Researcher: The target is methyl-coenzyme M reductase II operon protein D, from the Methanomada group.

Target sequence: MMSETGFIDVKIFPQRLLKPETAEKLLNRIYELEGIVRVLVHGPSIPDRVYYGPARGTEVNHSDRRKITVRGEEFELRVKVGEIIVGMLPETLEEKMETIEEILDEVLPCSYKVFIGAFTKKDITISDYLKYGLKFEEKIDPRVIGMVDPSSRMKDTVVNIK

Starting minibinder: GRYMTPEEAQEAIRIIDEVIDELMANPDSDDDEIRMLMWMRFDFQLVRNGIIEPGDEKVEKLREEFFDYMERRR

Backbone model:
């Protein structure tokens, strides 16, 4: 039951879509850190079949639709990897953000931007203010709440790596 | 151009999602095109949610980029 006390989302937004190999490496490096609650891979869904255009009805055999292994467990990437959203406790963010940036610099083949927010949170609650204090808004812009719903597009746009 | 309502930004997001769906349905689609659409989508989300001020110069540039892209498709 982690929804009410929450965690902070760190959105990693690379300049390019990431290949499955890159995403796999990055996720495994991130999960070497303590205090990571979960990681979401978000991007456009890769359908099983072509639904539009002259090739409509044929099976999609996209090179980016394949399995990756994270912490010894297999996950099927059903999306092109557009962004990675790392959920972590606030104290973990303060402690590990420099390390995370070092990992990103080492693993990613392109430039990237990092955004701090509550991207998967539906509402800011009193518990958030109690946990983070009045400095909550200095670290998390409340206007970025709910930009990614990990539950409502799981098969279409999000792969949850827990 | 100098002002965009949250509703206009949301409509742009919806349109971008439709274009991305079309591109994703074709396995030969250009990853760079999809990536550029995701950047515009994220910028429109920032406008919709008020993080980029409605009258910000970035809004005019974003709207122009979106319009130019949509004209090139047609």
């Amino acid at each position: 039951m982690m929804s009410e006390t929450g965690f902070i989302d760190v959105k990693i937004f690379p300049q390019r879509l990431l290949k499955p190999e890159t995403a796999e490496k990055l996720l495994n490096r991130i999960y070497e850190l303590e205090g990571i609650v979960r990681v979401l891979v978000h991007g456009p869904s890769i359908p099983d079949r072509v639904y539009y255009g002259p090739a409509r009805g044929t099976e999609v055999n996209h090179s980016d639709r394949r399995k990756i292994t994270v912490r010894g467990e297999e996950f099927e990437l059903r999306v092109k990897v557009g962004e990675i959203i790392v959920g972590m406790l606030p104290e973990t963010l303060e402690e590990k953000m420099e390390t995370i940036e070092e990992i990103l610099d080492e693993v990613l083949p392109c430039s990237y931007k990092v955004f701090i927010g509550a991207f998967t949170k539906k509402d800011i609650t009193i518990s958030d203010y109690l946990k983070y204090g009045l400095k909550f808004e200095e670290k998390i812009d409340p206007r970025v709440i709910g930009m990614v719903d990990p539950s409502s597009r799981m098969k279409d746009t999000v792969v949850n790596i827990k | 151009g100098r002002y965009m309502t949250p509703e206009e930004a949301q409509e742009a997001i919806r349109i971008i999602d439709e274009v991305i769906d079309e591109l994703m349905a074709n396995p030969d689609s250009d990853d760079d095109e999809i990536r550029m659409l995701m950047w515009m989508r994220f910028d429109f989300q920032l406008v919709r949610n008020g993080i980029i001020e409605p009258g910000d110069e970035k809004v005019e540039k974003l709207r122009e980029e979106f319009f130019d892209y949509m004209e090139r498709r047609r």

Modeller: Every structure and binding outcome here is computed rather than measured.

Researcher: What does M24Q/M38V/W39Y do to the binder?

Modeller: It is predicted to be neutral, so the starting design remains the template. The binder docks differently. Gln24 loses methionine's packing against target Pro44, Ile46 and Lys80, and Val38 shifts to target Leu17. Tyr39 leaves target Phe13 and Lys113 for the Pro44 region, hydrogen-bonding to the target's His42 backbone. These gains may offset the losses.

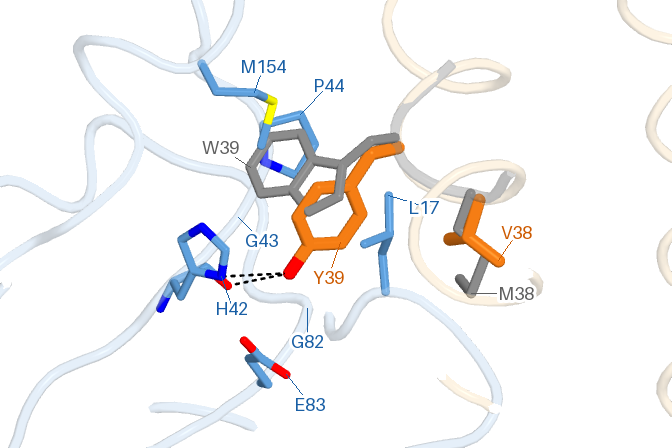
W39Y and M38V near target Leu17, His42 and Pro44, with the old binder laid onto the new pose, old side chains gray, new ones orange and target residues blue. Dashes in these pictures mark polar contacts in a single prediction; the text follows the consensus of the predictions, so the two can differ.

Researcher: And I20K/D31F/R35K?

Modeller: Predicted affinity falls, and no reliable pose emerges. In the template, Ile20 rests on target Pro44, Asp31 forms salt bridges with target Lys19 and Lys80, and Arg35 hydrogen-bonds to the target backbone at Pro14 and Gly82. Removing the acid while putting a charge on a hydrophobic contact could explain the drop.

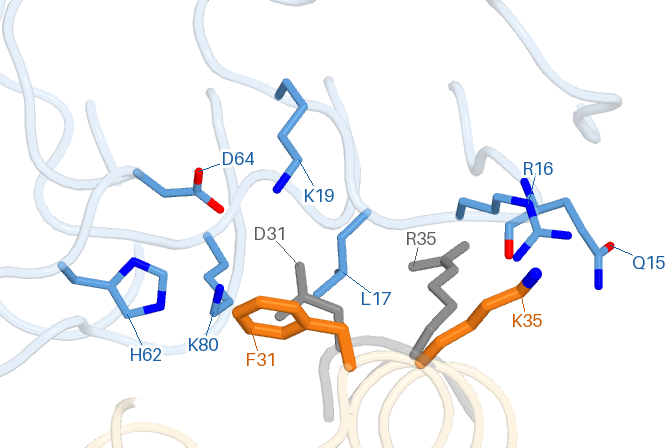
R35K and D31F, laid onto the earlier pose, near target Arg16, Lys19 and Lys80.

Researcher: How does A25I/P27H/M38N fare?

Modeller: It ranks far worse, with its placement uncertain. The binder's Ala25 touches target Tyr52, Pro27 grazes target Val50 and His62, and Met38 covers target Pro44 and Gly82. Replacing proline may loosen the binder's loop, though no substitution is tested alone.

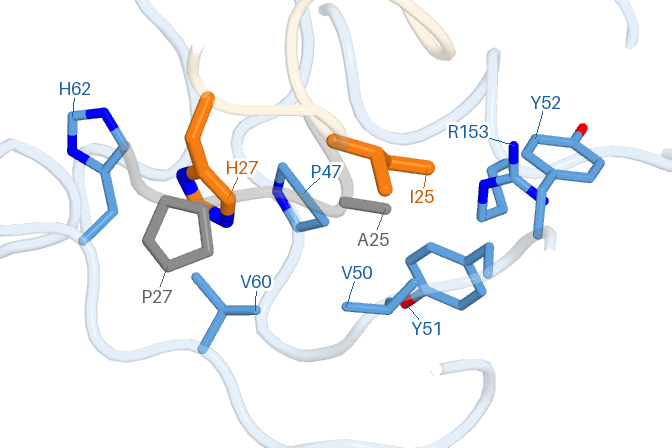
A25I and P27H near target Val50, Tyr52 and His62.

Researcher: What about D31A/W39M/Q45L?

Modeller: Predicted affinity falls sharply, leaving no trustworthy pose. Alanine cannot keep the binder's Asp31 salt bridges, methionine lacks the ring that Trp39 lays against target Phe13, and leucine cannot reproduce Gln45's hydrogen bond to the target's Met147 backbone. Any of these losses could matter.

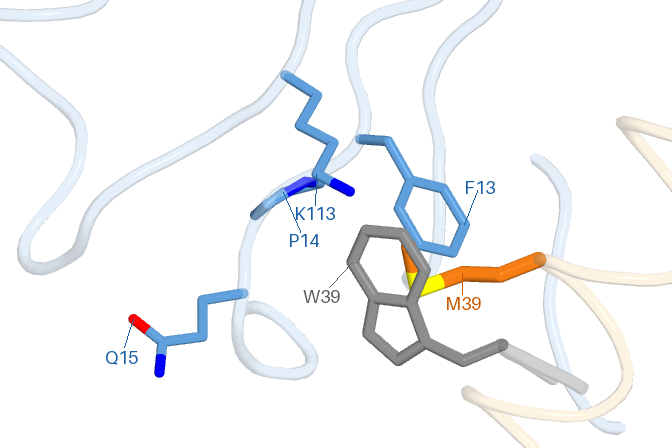
W39M beside target Phe13 and Lys113.

Researcher: What happens with E22D/A25S/I34F?

Modeller: This mutant is predicted to be strongly deleterious, and its docking is unresolved. The binder's Glu22 only brushes target Tyr52, where Ala25 also sits, while Ile34 packs against target Leu17. Phenylalanine may be too bulky for that spot.

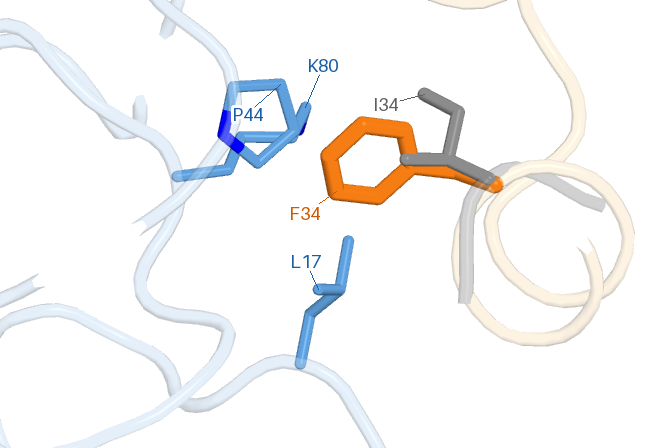
I34F, laid onto the earlier pose, near target Leu17, Pro44 and Lys80.

Researcher: And D32E/M38I/I51G?

Modeller: It ranks much worse, without a dependable pose. The binder's Asp32 has no steady partner, but Met38 contacts target Pro44, and Ile51, in a loop, leans on target Arg143 and Val144. Glycine removes that side chain and adds flexibility, a plausible cost.

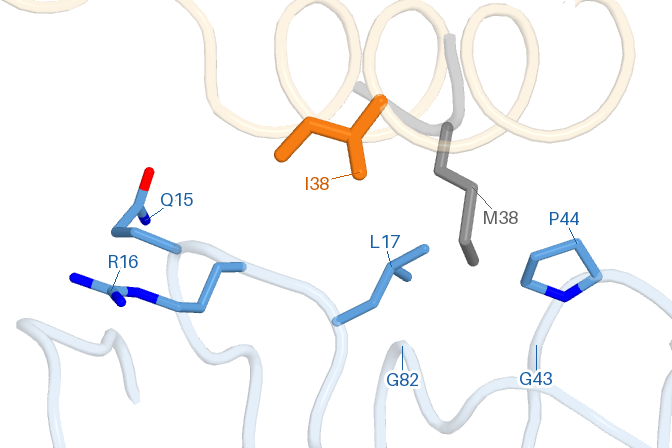
M38I near target Pro44 and Gly82.

Researcher: What comes of W39Y/N49E/I51E?

Modeller: Predicted affinity falls, and the binding mode is unclear. The binder's Asn49 and Ile51 lie by target Arg143, so acids might seem suitable, but glutamate may replace isoleucine's packing on target Val144 poorly. Tyr39 also appears in a neutral mutant, so it is not always costly.

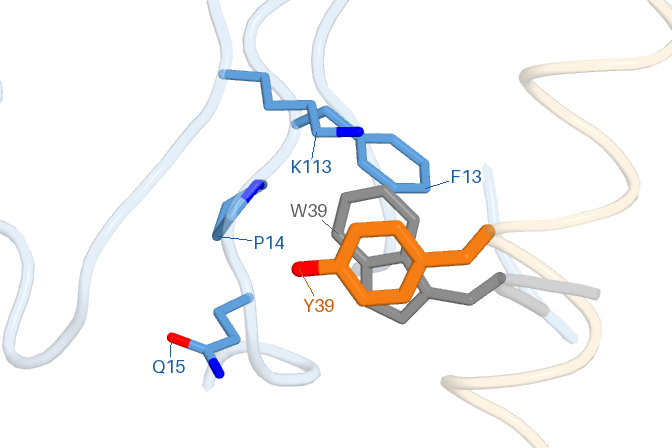
W39Y beside target Phe13 and Lys113.

Researcher: How about M24F/A25L/I34V?

Modeller: The mutant ranks worse and has no convincing pose. The binder's flexible Met24 fits against target Pro44, Ile46 and Lys80, where a rigid ring may not. Val34 offers less reach toward target Leu17, and Leu25 adds bulk by target Tyr52, with unknown effect.

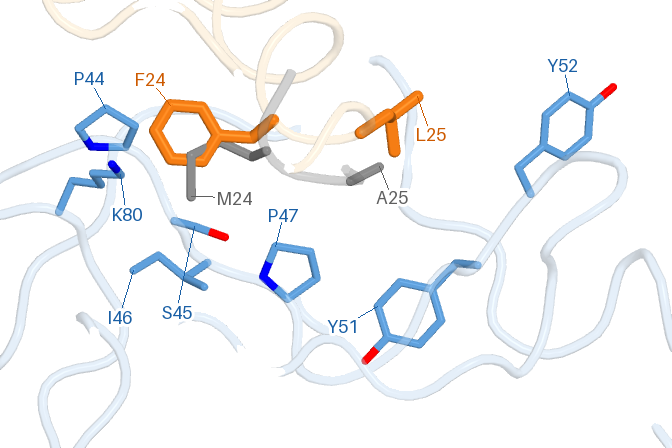
M24F and A25L near target Pro44, Ile46 and Tyr52.

Researcher: And I34E/L46K/G50E?

Modeller: These are predicted to be deleterious, with no settled pose. Charges replace the binder's Ile34, against target Leu17, and Leu46, at the edge of target Met147. Both hydrophobic neighbours probably suit charge poorly. The binder's Gly50 has no steady contact but may help its loop turn.

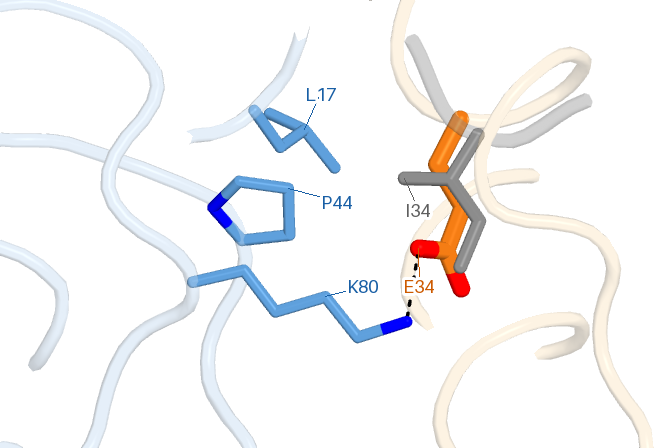
I34E near target Leu17 and Lys80.

Researcher: What does D21A/A25L/R35L do?

Modeller: Predicted affinity is about unchanged, so the template stays. Ala21 trades a faint contact with target Tyr52 for packing on target Arg153, and Leu25 only skims target Pro47 and Tyr52. Leu35 still meets target Gln15 and Arg16 but loses arginine's hydrogen bonds to the backbone, which therefore seem dispensable in this combination.

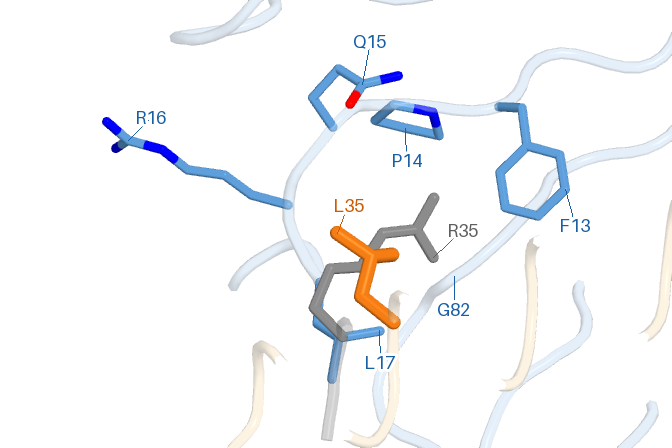
R35L beside target Pro14, Gln15 and Arg16.

Researcher: What about A25F/M38S?

Modeller: Predicted affinity rises, and this mutant becomes the template. Where alanine reached only target Tyr52, Phe25 packs against target Pro47, Val50, Tyr51 and Tyr52. A broad ring plausibly suits this hydrophobic, aromatic loop. Ser38 gives up methionine's packing and just grazes the target. Meanwhile the binder's Asp21 gains a hydrogen bond to target Tyr52, and Met24 adds packing on target Pro47 and a backbone hydrogen bond to target His62. Phe25 looks the likelier contributor, but it is not isolated.

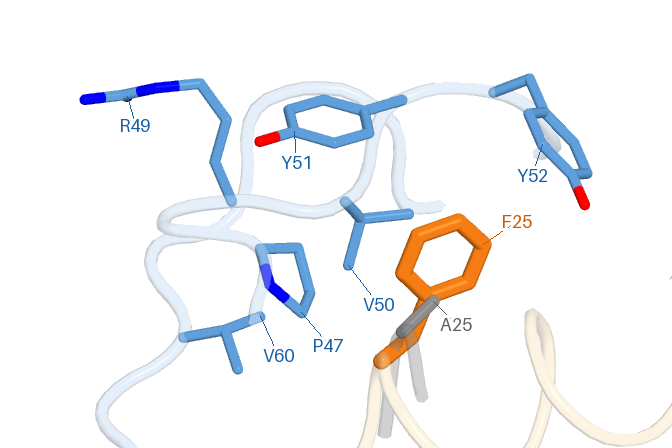
A25F near target Pro47, Val50, Tyr51 and Tyr52.

Researcher: On that template, how does E18A/N26L/R35V fare?

Modeller: It ranks far worse, and the pose becomes unreliable. The binder's Glu18 and Asn26 contribute little direct contact. Valine cannot make Arg35's hydrogen bonds or its salt bridge in this template with target Glu83. Since leucine was tolerated earlier, valine's short, branched shape or the accompanying substitutions may matter more.

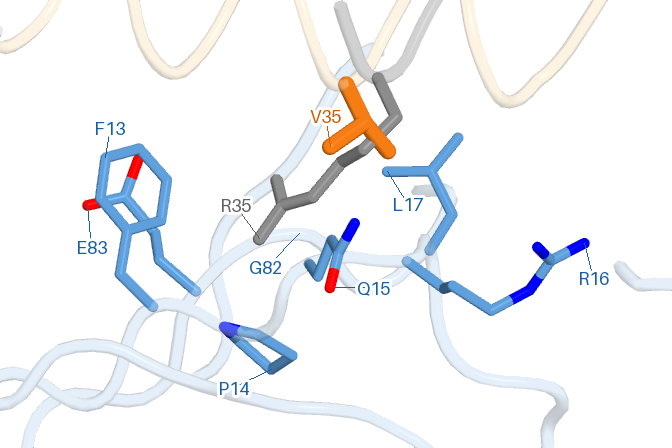
R35V near target Pro14, Gly82 and Glu83.

Researcher: And D21E/F42I?

Modeller: Predicted affinity falls steeply, with no credible pose. The binder's Asp21 pairs with target Tyr52 and Arg153, and a longer acid may misalign those bonds. Its Phe42 sits among target Lys11, Phe13, Phe115 and Met147, a patch that isoleucine probably fills less well.

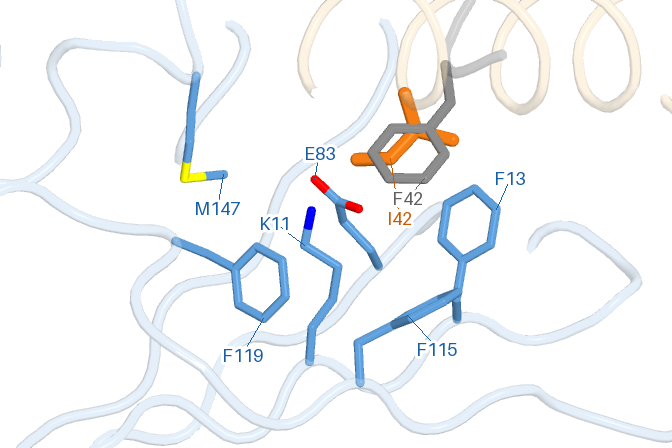
F42I among target Lys11, Phe13, Phe115 and Met147.

Researcher: What happens with I34P/F42W?

Modeller: The pair is predicted to be highly deleterious, and the docking is uncertain. Proline likely disrupts the binder's second helix where Ile34 meets target Leu17. Tryptophan may overfill the site beside target Phe13 and Phe115, although proline could account for the whole loss.

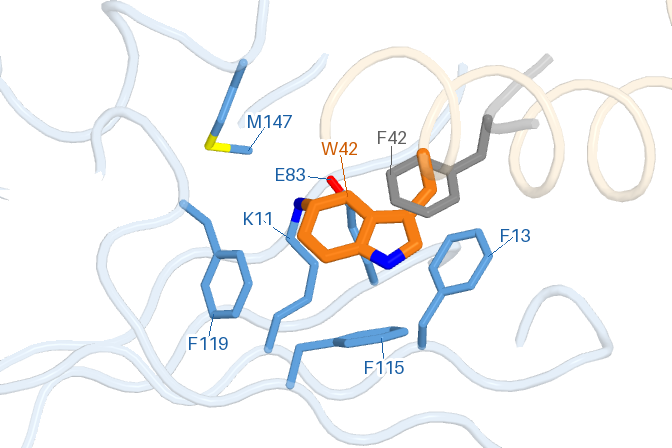
F42W among target Lys11, Phe13, Phe115 and Met147.

Researcher: How about D17L/D21E/R35Q?

Modeller: It ranks far below the template and lacks a firm pose. The binder's Asp17 only brushes target Ser152 and Met154, while Gln35 gives up the charge that pairs with target Glu83. D21E recurs in a large drop, which raises suspicion of it without establishing the cause.

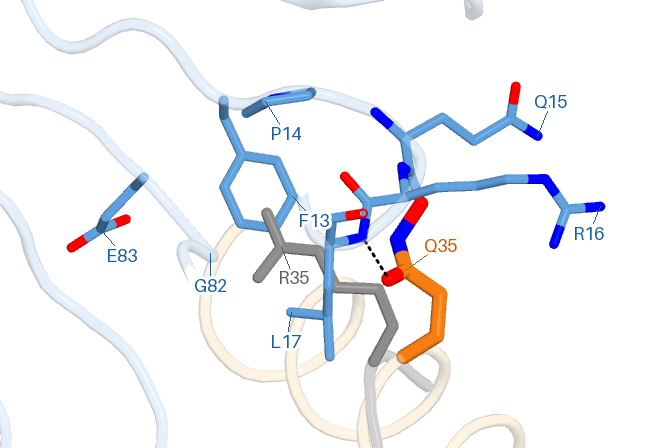
R35Q near target Pro14, Gly82 and Glu83.

Researcher: And R35Q/M36R/R63M?

Modeller: Predicted affinity rises greatly, making this the new template. Gln35 loses the salt bridge to target Glu83, but its neutral amide keeps the hydrogen bonds to the target's Pro14 and Gly82 backbone, and it still packs along target Gln15, Arg16 and Leu17. Binder positions 36 and 63 have no steady target contact before or after. Elsewhere, the binder's Asp21, Ser38 and Trp39 gain packing on target Tyr52, Phe13 and Pro14, respectively. The contacts do not fully explain so large a gain, and R35Q's opposite outcomes show that its companions matter.

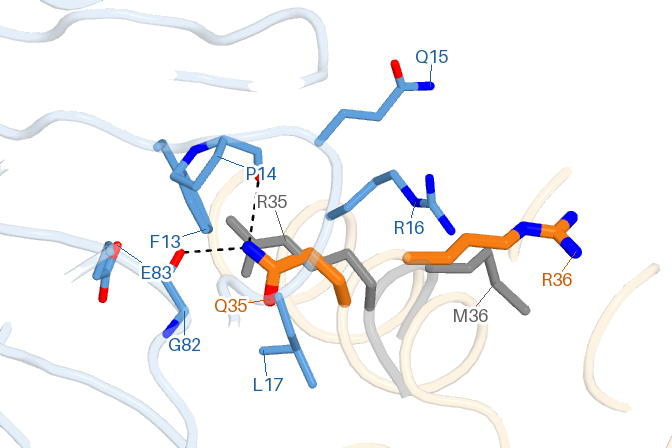
R35Q and M36R, with target Pro14, Arg16 and Gly82.

Researcher: Which design is best overall?

Modeller: That last mutant, carrying A25F/R35Q/M36R/M38S/R63M. It ranks far better than the start and has a confidently predicted interface.

Final sequence: GRYMTPEEAQEAIRIIDEVIDELMFNPDSDDDEIQRLSWMRFDFQLVRNGIIEPGDEKVEKLMEEFFDYMERRR

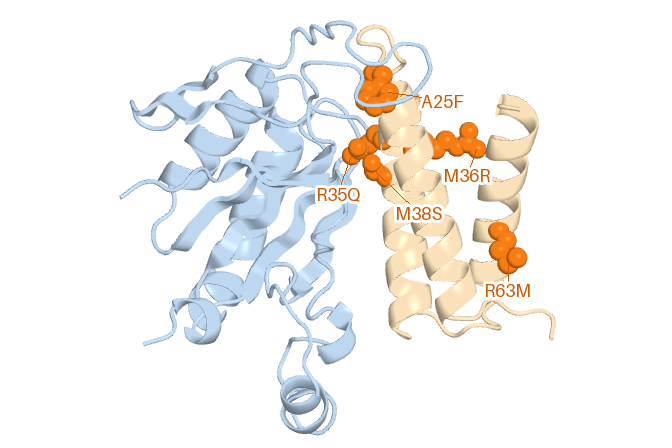
The final complex, with the target pale blue, the binder pale orange and side chains that differ from the start as orange spheres.

Researcher: What does this target want from a binder?

Modeller: The predictions favor aromatic side chains at separate patches: the binder's Phe25 on the target's Pro47 to Tyr52 loop, and its Trp39 and Phe42 around target Phe13. Between them, they favor aliphatic packing from the binder's Ile20 and Met24 on target Pro44, and Ile34 on target Leu17. Binder Ile51 covers target Val144, and a small serine suffices at binder position 38.

The favored polar contacts are short acids on the binder, Asp21 facing target Tyr52 and Arg153 and Asp31 facing target Lys80, with Gln35 and Gln45 hydrogen-bonding to the target's backbone.

The predictions discourage charges at the binder's hydrophobic contacts, proline in its second helix, lengthening its Asp21, and replacing its Asp31, Ile34, Phe42 or Ile51. Because the substitutions always come in groups, each preference remains an inference.